# Antibody mutations against a Gemmiger resolvase

The target is the N-terminal domain of a resolvase from Gemmiger.

Target sequence: MPNQEKLPRAWVYARIPGDCAATRASYDACCRQAGDDGWTVVGGSIDYKGHGPLRDGYQSMLRSIKDGKVDCVYVSRMRQISGKERYLYAFFKCAMNHHVKIRTLEYSLPDRLQQYRLGKRIEAYAQRTGVPLPW

Starting antibody Fv, with heavy and light chains each numbered sequentially: VH: QVQLVQSGAEVKKPGASVKVSCKASGYSFIIYRMHWVRQAPGQGLEWMGYINSDGSFTKYNEKFRGKATMTSDTSASTAYMELSSLRSDDTAVYYCARSEFFDLYLDYWGQGTTVTVSS VL: DIVMTQSPSTLSASVGDRVTITCKASQDIRLSLAWYQQKPGKAPKLLISDARKLQSGVPSRFSGSGSGTEFTLTISSLQPDDFATYFCQQDRDLPLTFGQGTKLEIK

A model of the two together, with the target as the first chain:
């Protein structure tokens, strides 16, 4: 079988609660950045409302990961994934089990601090519940 | 600007130990990971492990488990790597290198510390 | 452990040449590859992450390509500053592993 199907595929996810214009802008920025980084954006989803795991855009992103349709997910900020440790753990475990990279737009000190805080929340969740770290 | 400044070269006899320091500046030390990588003379690069710079978690390459001990002093923004029971084949340059918390590529490196083990 | 194999081990080239260095992984690492440049007596410097993403401050004559098990680093027009040893590194699995290096020498 020829190896022509190994395109670097990305999914874009955006969610900034209470700001539809900013959410759309962050989606478009993620698409541009993914392209600049050499990824082909093969799909994307947006959640304008909601905070739970039943968000339609979030579930579409999870499905793309589980179905092996993407190699990477772009979000503008890590916190857009979920505010609950249980769902953060599940997301990172899913992404790592499927070898899907997670990328962001923001490289400022506030973004790095958010990444660290998310990592610490996942560690605390794993320690409290006895599940292994995703990494 | 991000800098990683390592301690100076060391000459040791077999059986001794050595502790290499890596002082970070220009960024928020505790929110990153610090990796250690060695390069024996004329050889390639070998990953030894990482420590969360806040000291909360350490992952070793199994090849170096028991040989290397990684620690962190958050108040001094300094990571340490100690090598025990030195042998002549531990002679190498040892680098510290930083990664973001969720990444495993190494974006900034220290200048290296040469450890020479000879009788 | 994922084994990374580079070719060639040594490459001689002249200023202005187009140079290609190859890195092969022992298993599928998708895009989890970084390229480093190391000059004698110096620490490695990150050039490329995610197989293709050029790091800030790295000249545009450097580019990366490939996915899966085969990757290339290309220098489109060689400059005097580019004579160095180049390493690839996979970052899909721990332990992190490096290629054995490619020494780029002036002809």
């Amino acid at each position: 079988m020829p190896n022509q199907e190994k395109l670097p595929r990305a999914w874009v996810y955006a969610r900034i609660p209470g700001d539809c214009a900013a959410t759309r802008a962050s989606y478009d920025a993620c698409c541009r950045q993914a392209g600049d980084d050499g990824w082909t954006v093969v799909g994307g989803s947006i959640d304008y409302k909601g905070h739970g795991p039943l968000r339609d855009g979030y579930q579409s992103m999870l499905r793309s990961i589980k179905d092996g349709k993407v190699d990477c997910v772009y979000v503008s900020r890590m916190r857009q994934i979920s505010g609950k440790e249980r769902y953060l753990y599940a997301f990172f475990k899913c992404a790592m089990n499927h070898h899907v990279k997670i990328r962001t737009l923001e490289y400022s000190l506030p973004d790095r601090l958010q990444q660290y805080r998310l990592g610490k929340r996942i560690e605390a969740y794993a320690q409290r519940t006895g599940v292994p770290l995703p990494w | 600007q991000v800098q990683l400044v390592q301690s100076g070269a060391e000459v040791k006899k077999p059986g001794a130990s050595v502790k290499v320091s890596c002082k970070a500046s220009g960024y928020s030390f505790i929110i990153y990971r610090m990796h250690w990588v060695r390069q024996a003379p004329g050889q390639g690069l070998e990953w030894m492990g990482y420590i969360n710079s806040d000291g909360s978690f350490t992952k070793y390459n199994e090849k170096f488990r028991g040989k290397a001990t990684m620690t962190s002093d958050t108040s001094a923004s300094t990571a340490y790597m100690e090598l025990s029971s030195l042998r002549s084949d531990d002679t190498a340059v040892y680098y510290c290198a930083r990664s973001e918390f969720f990444d495993l590529y190494l974006d900034y490196w220290g200048q290296g510390t040469t450890v020479t083990v000879s009788s | 452990d994922i084994v990374m194999t580079q070719s060639p081990s040594t490459l001689s080239a002249s200023v202005g040449d187009r140079v290609t260095i190859t890195c092969k992984a022992s298993q599928d690492i998708r895009l989890s590859l970084a390229w480093y440049q190391q000059k004698p007596g110096k620490a490695p410097k990150l050039l490329i992450s995610d197989a293709r993403k050029l790091q800030s401050g790295v000249p545009s004559r450097f580019s990366g390509s490939g996915s899966g098990t085969e990757f290339t680093l290309t220098i489109s027009s060689l400059q005097p500053d580019d004579f160095a040893t180049y390493f690839c590194q996979q970052d899909r699995d721990l332990p992190l592993t490096f290629g054995q290096g490619t020494k780029l020498e002036i002809k």

All structures and binding effects here are model predictions, not experimental findings.

## Design 1

Is there any binding penalty from heavy R33->S?

Result: Yes, a large predicted penalty. In the parent, the best design so far, heavy R33 only grazes target W135, yet serine leaves the antibody without a reliable pose. Arginine's length or charge may matter, but that faint contact does not explain the loss.

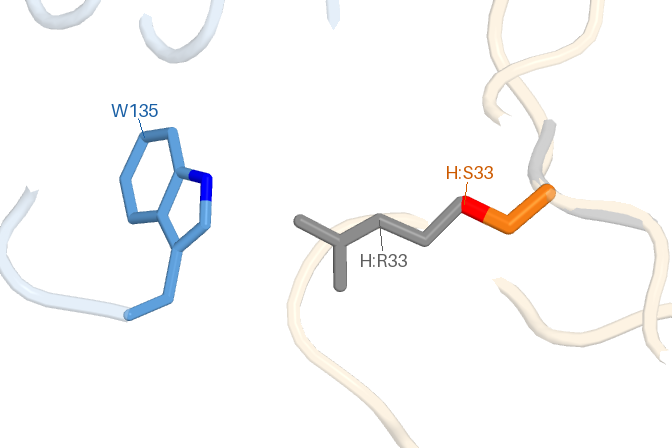
Heavy R33->S overlaid on the parent's pose near target W135, with the old side chain gray, the new one orange and target residues blue. In every panel, a dashed line is a polar contact in that particular model; the text counts only contacts that most of the models share.

## Design 2

What is the expected binding outcome of heavy R33->F?

Result: Probably much diminished binding. An aromatic ring could in principle stack against target W135, but no dependable pose emerges. Bulk alone apparently cannot replace arginine, which stays.

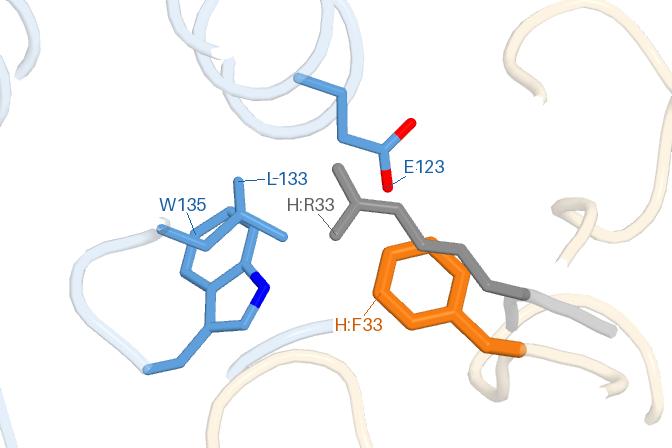
Heavy R33->F with target E123, L133 and W135.

## Design 3

Should I worry that heavy Y32->F might wreck binding?

Result: No, it is predicted to leave binding about the same. Tyrosine brushes target R112, while phenylalanine, lacking the hydroxyl, packs against it. The closer contact brings no clear benefit, and the parent is kept.

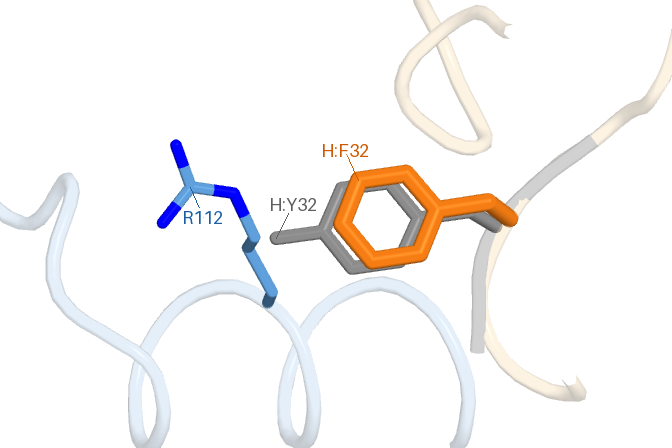
Heavy Y32->F with target R112.

## Design 4

How does light R92->F alter the interaction with the target?

Result: It leaves the modelled interaction about as strong. Both large side chains rest against target H99, so this contact seems not to need a positive charge. Elsewhere, light S32 loses its hydrogen bond to target K101, and light K53 its packing against target D37. The parent stays.

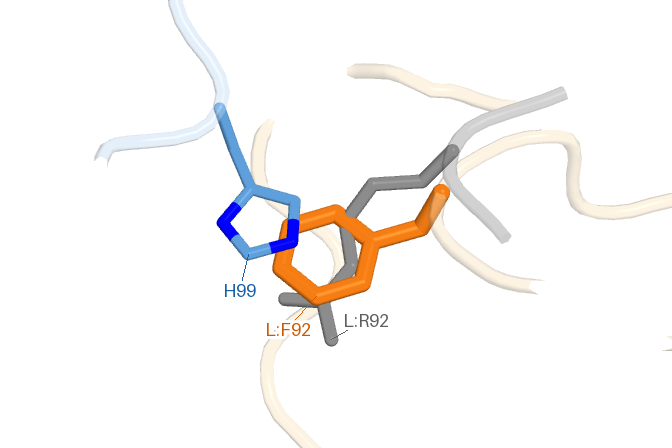
Light R92->F with target H99.

## Design 5

Does heavy D54->I make the antibody stickier to the target?

Result: No, it is predicted to be far less sticky. This CDR-H2 aspartate packs against target Y116, hydrogen-bonds to it and forms a salt bridge with target K120. Isoleucine can make neither polar bond, which probably explains why no reliable pose is found. Aspartate stays.

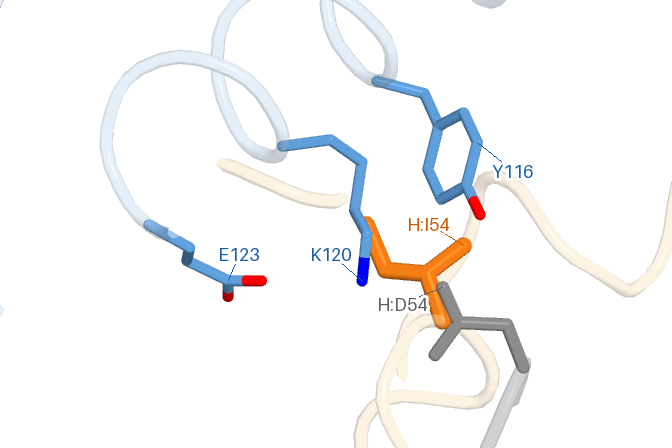
Heavy D54->I overlaid on the parent's pose, with target Y116, K120 and E123.

## Design 6

Does light R92->T carry a binding penalty?

Result: No, it is a predicted bonus. Threonine keeps the CDR-L3 packing against target H99 and adds a hydrogen bond to it. New packing also appears between light R30 and target H99, heavy R33 and target W135, and heavy F101 and target E123, although light K53 stops packing against target D37.

Since phenylalanine gives no gain here, a compact polar side chain may let the interface settle better than a large one. This design becomes the parent.

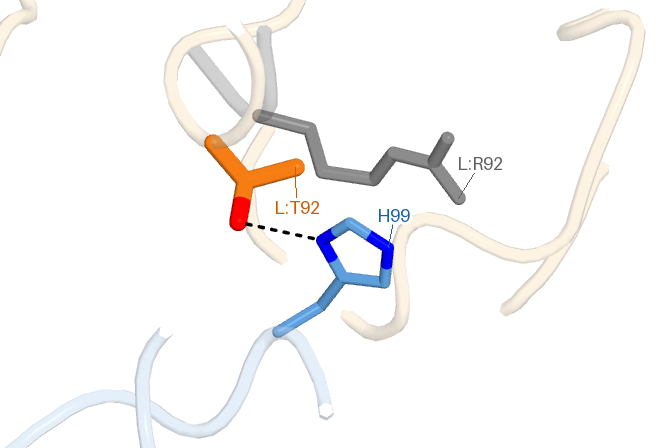
Light R92->T with target H99.

## Design 7

What is light L31->F expected to do to binding?

Result: Binding is probably unchanged. This CDR-L1 leucine lies against target P8, W39 and D71, and phenylalanine trades W39 for target K6 and L7. Light K53 gains packing and a salt bridge with target D37, while heavy R33 and light R30 lose their new packing. The changes appear to cancel, and leucine stays.

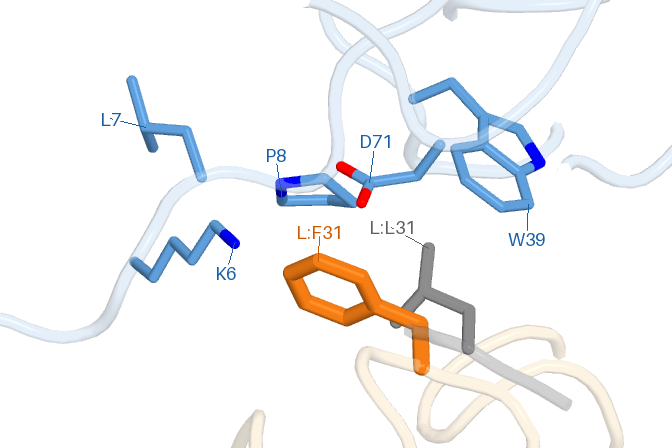
Light L31->F with target K6, L7, P8, W39 and D71.

## Design 8

Is there reason to worry about binding with light R30->D?

Result: Yes, binding is predicted to worsen sharply. This CDR-L1 arginine forms a salt bridge with target D71, hydrogen-bonds to the backbone of target H98 and packs against target H99, though it sits near the like-charged target R9.

Aspartate yields no trustworthy pose. It probably reaches too short a distance and repels D71, outweighing any relief near R9. The parent is kept.

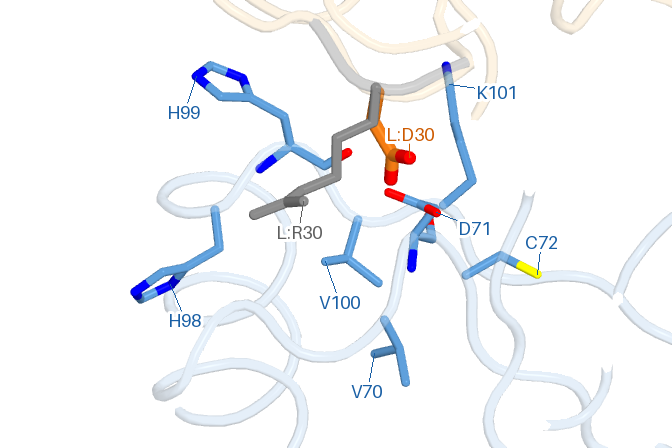
Light R30->D overlaid on the parent's pose, with target residues including D71, H98 and H99.

## Design 9

How does light L31->N change the interaction?

Result: Its predicted strength is essentially unaltered. Asparagine keeps the packing against target P8 and W39 but not D71. Light R52 gains contact with target L7 and G38, and light K53 with target D37. The position seems to accept polar as well as hydrophobic side chains, and the parent stays.

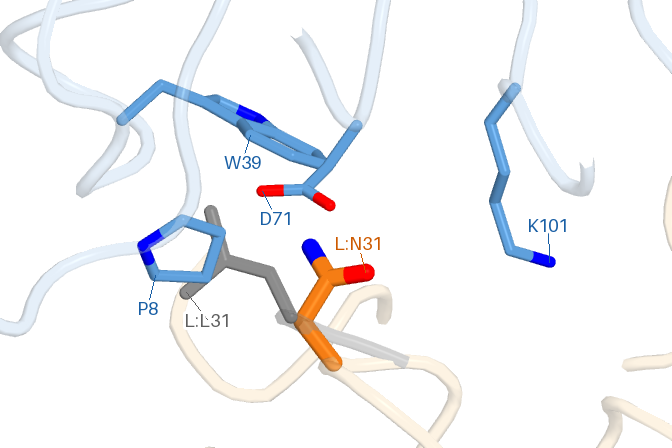
Light L31->N with target P8, W39, D71 and K101.

## Design 10

Does heavy D103->E make a stickier binder?

Result: No, it is modelled as about equally sticky. This CDR-H3 aspartate forms salt bridges with target K101 and R103, while the longer glutamate pairs only with R103. An acid that reaches R103 may be enough. The mutation is not kept.

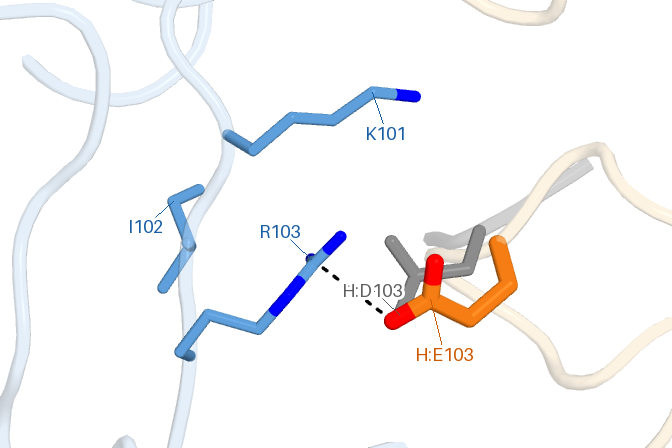
Heavy D103->E with target K101, I102 and R103.

## Design 11

Any binding penalty from light D50->Q?

Result: Yes, a penalty is predicted. The CDR-L2 salt bridge to target R103 becomes a hydrogen bond from a neutral amide, probably a poorer match for that positive charge. Light R52 also loses its salt bridge to target E5, and heavy R33 its packing against target W135. New contacts between light K53 and target D37 do not compensate, so aspartate stays.

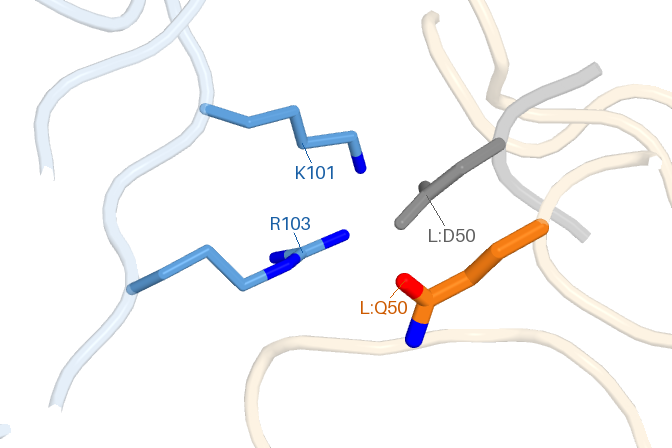
Light D50->Q with target K101 and R103.

## Design 12

What binding outcome is expected from heavy L104->F?

Result: Probably improved binding. This CDR-H3 leucine has no lasting target contact, whereas phenylalanine packs against target W135, plausibly because its larger, flat ring can reach the tryptophan.

Heavy Y50 gains hydrogen bonds to target E123 and W135, and heavy F57 packs against E123. In exchange, heavy R33 and F101 lose their packing against W135 and E123 respectively, and heavy S56 loses its hydrogen bond to target K120. This design becomes the parent.

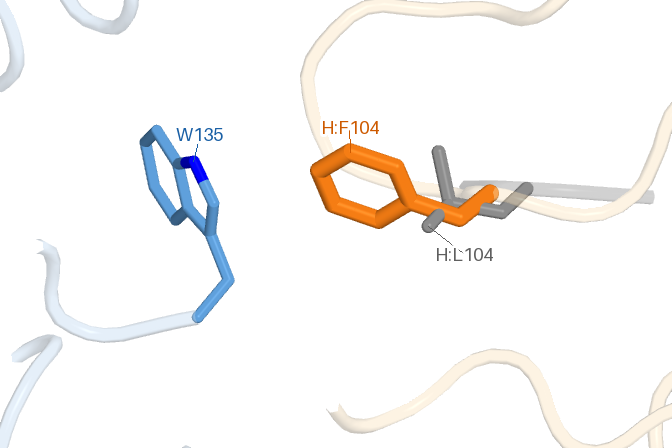
Heavy L104->F with target W135.

## Design 13

Should I be concerned that light I29->L might harm binding?

Result: Yes, binding is predicted to worsen. Both isomers only skim target H99, so the contacts do not explain the loss. Isoleucine's branching may help shape CDR-L1, and it is retained.

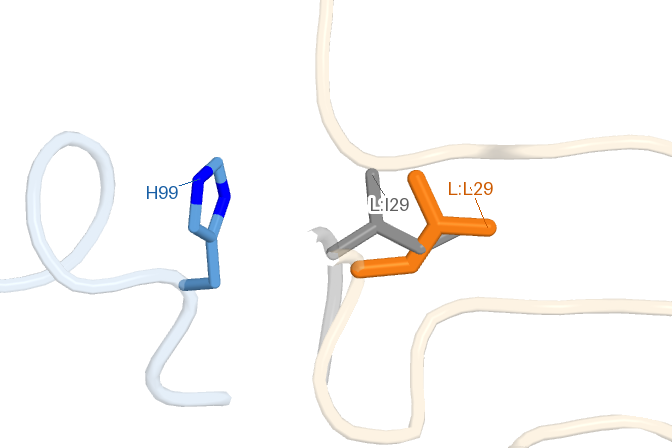
Light I29->L with target H99.

## Design 14

How does heavy R33->W affect the interaction?

Result: The predicted interaction is greatly diminished. In the current parent, heavy R33 forms a salt bridge with target E123. Tryptophan cannot supply that charge and gives no reliable pose. Together with serine and phenylalanine, this suggests that the position needs arginine's long, positive side chain. The parent stays.

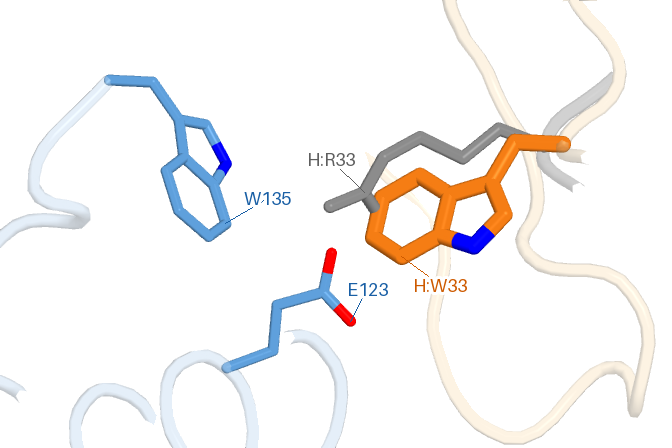
Heavy R33->W overlaid on the parent's pose, with target E123 and W135.

## Design 15

Is the antibody stickier with heavy I31->F?

Result: No, it is predicted to be less sticky. This CDR-H1 isoleucine packs against target helix residues R112 and Y116. Phenylalanine keeps both and adds target L109 and L113, so lost contacts are not the explanation. The rigid ring may fit the helix less comfortably, and isoleucine is kept.

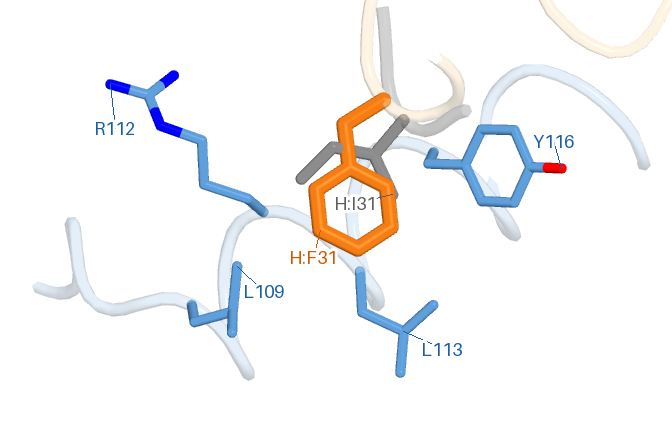
Heavy I31->F with target L109, R112, L113 and Y116.

## Design 16

Is there a binding penalty for light T92->R?

Result: Yes, a large predicted one. The restored arginine both packs against target H99 and hydrogen-bonds to it, so that bond alone cannot explain threonine's advantage.

Farther away, heavy Y50 loses its hydrogen bonds to target E123 and W135, and heavy F57 its packing against E123. Heavy R33 regains packing against W135, and light R30 bonds to the backbone of target V70. The longer side chain may shift how the whole antibody sits. Threonine stays.

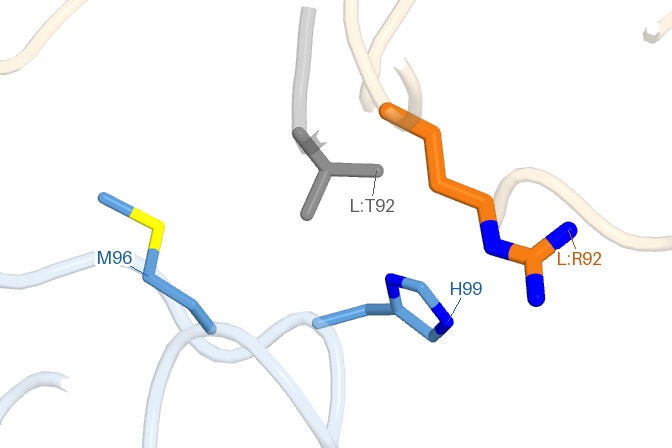
Light T92->R with target M96 and H99.

## Design 17

What is the expected effect of heavy F57->S on binding?

Result: Probably improved binding. This CDR-H2 phenylalanine packs against target E123, Q127 and L133, while serine merely brushes E123 and L133. Heavy Y50 loses its hydrogen bonds to target E123 and W135, and heavy K59 its contact with L133.

However, heavy F101 gains packing against E123 and W135, so removing the ring may let CDR-H3 seat better. The heavy Y50 bonds appear dispensable. The mutation is kept.

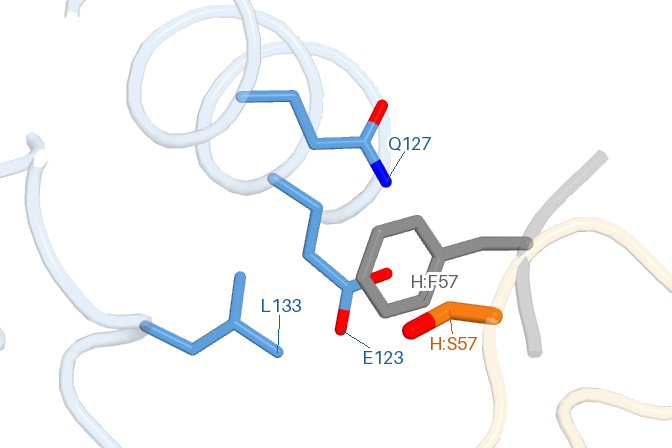
Heavy F57->S with target E123, Q127 and L133.

## What the predictions favor

The best design is Design 17, carrying light R92->T + heavy L104->F + heavy F57->S. Its interface is modelled with confidence, and it is predicted to bind far better than the start.

Final sequence: VH: QVQLVQSGAEVKKPGASVKVSCKASGYSFIIYRMHWVRQAPGQGLEWMGYINSDGSSTKYNEKFRGKATMTSDTSASTAYMELSSLRSDDTAVYYCARSEFFDFYLDYWGQGTTVTVSS VL: DIVMTQSPSTLSASVGDRVTITCKASQDIRLSLAWYQQKPGKAPKLLISDARKLQSGVPSRFSGSGSGTEFTLTISSLQPDDFATYFCQQDTDLPLTFGQGTKLEIK

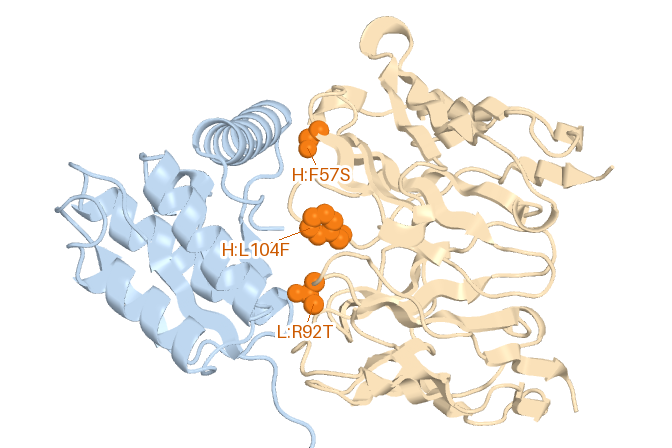
The whole final complex, with the target pale blue, the binder pale orange and side chains that differ from the start as orange spheres.

The predictions favor an aromatic CDR-H3. Heavy F101, F102 and F104 all meet target W135, with F101 also against target Y116 and E123, and F102 against target M78, F92 and I122. Of these, only heavy F104 is tested by mutation.

Around this core they favor complementary charges: heavy R33 with target E123, heavy D54 with target K120, light R30 with target D71, and light D50 plus either acid at heavy 103 with target R103. Heavy E100 and light D91 add untested salt bridges to target R112 and K101 respectively.

Small polar side chains are favored at light 92 and heavy 57, and isoleucine at heavy 31 and light 29, while light 31 tolerates variety. The predictions argue against replacing heavy R33 with neutral residues, neutralizing heavy D54 or light D50, reversing the charge of light R30, or adding bulk merely to touch more of the target.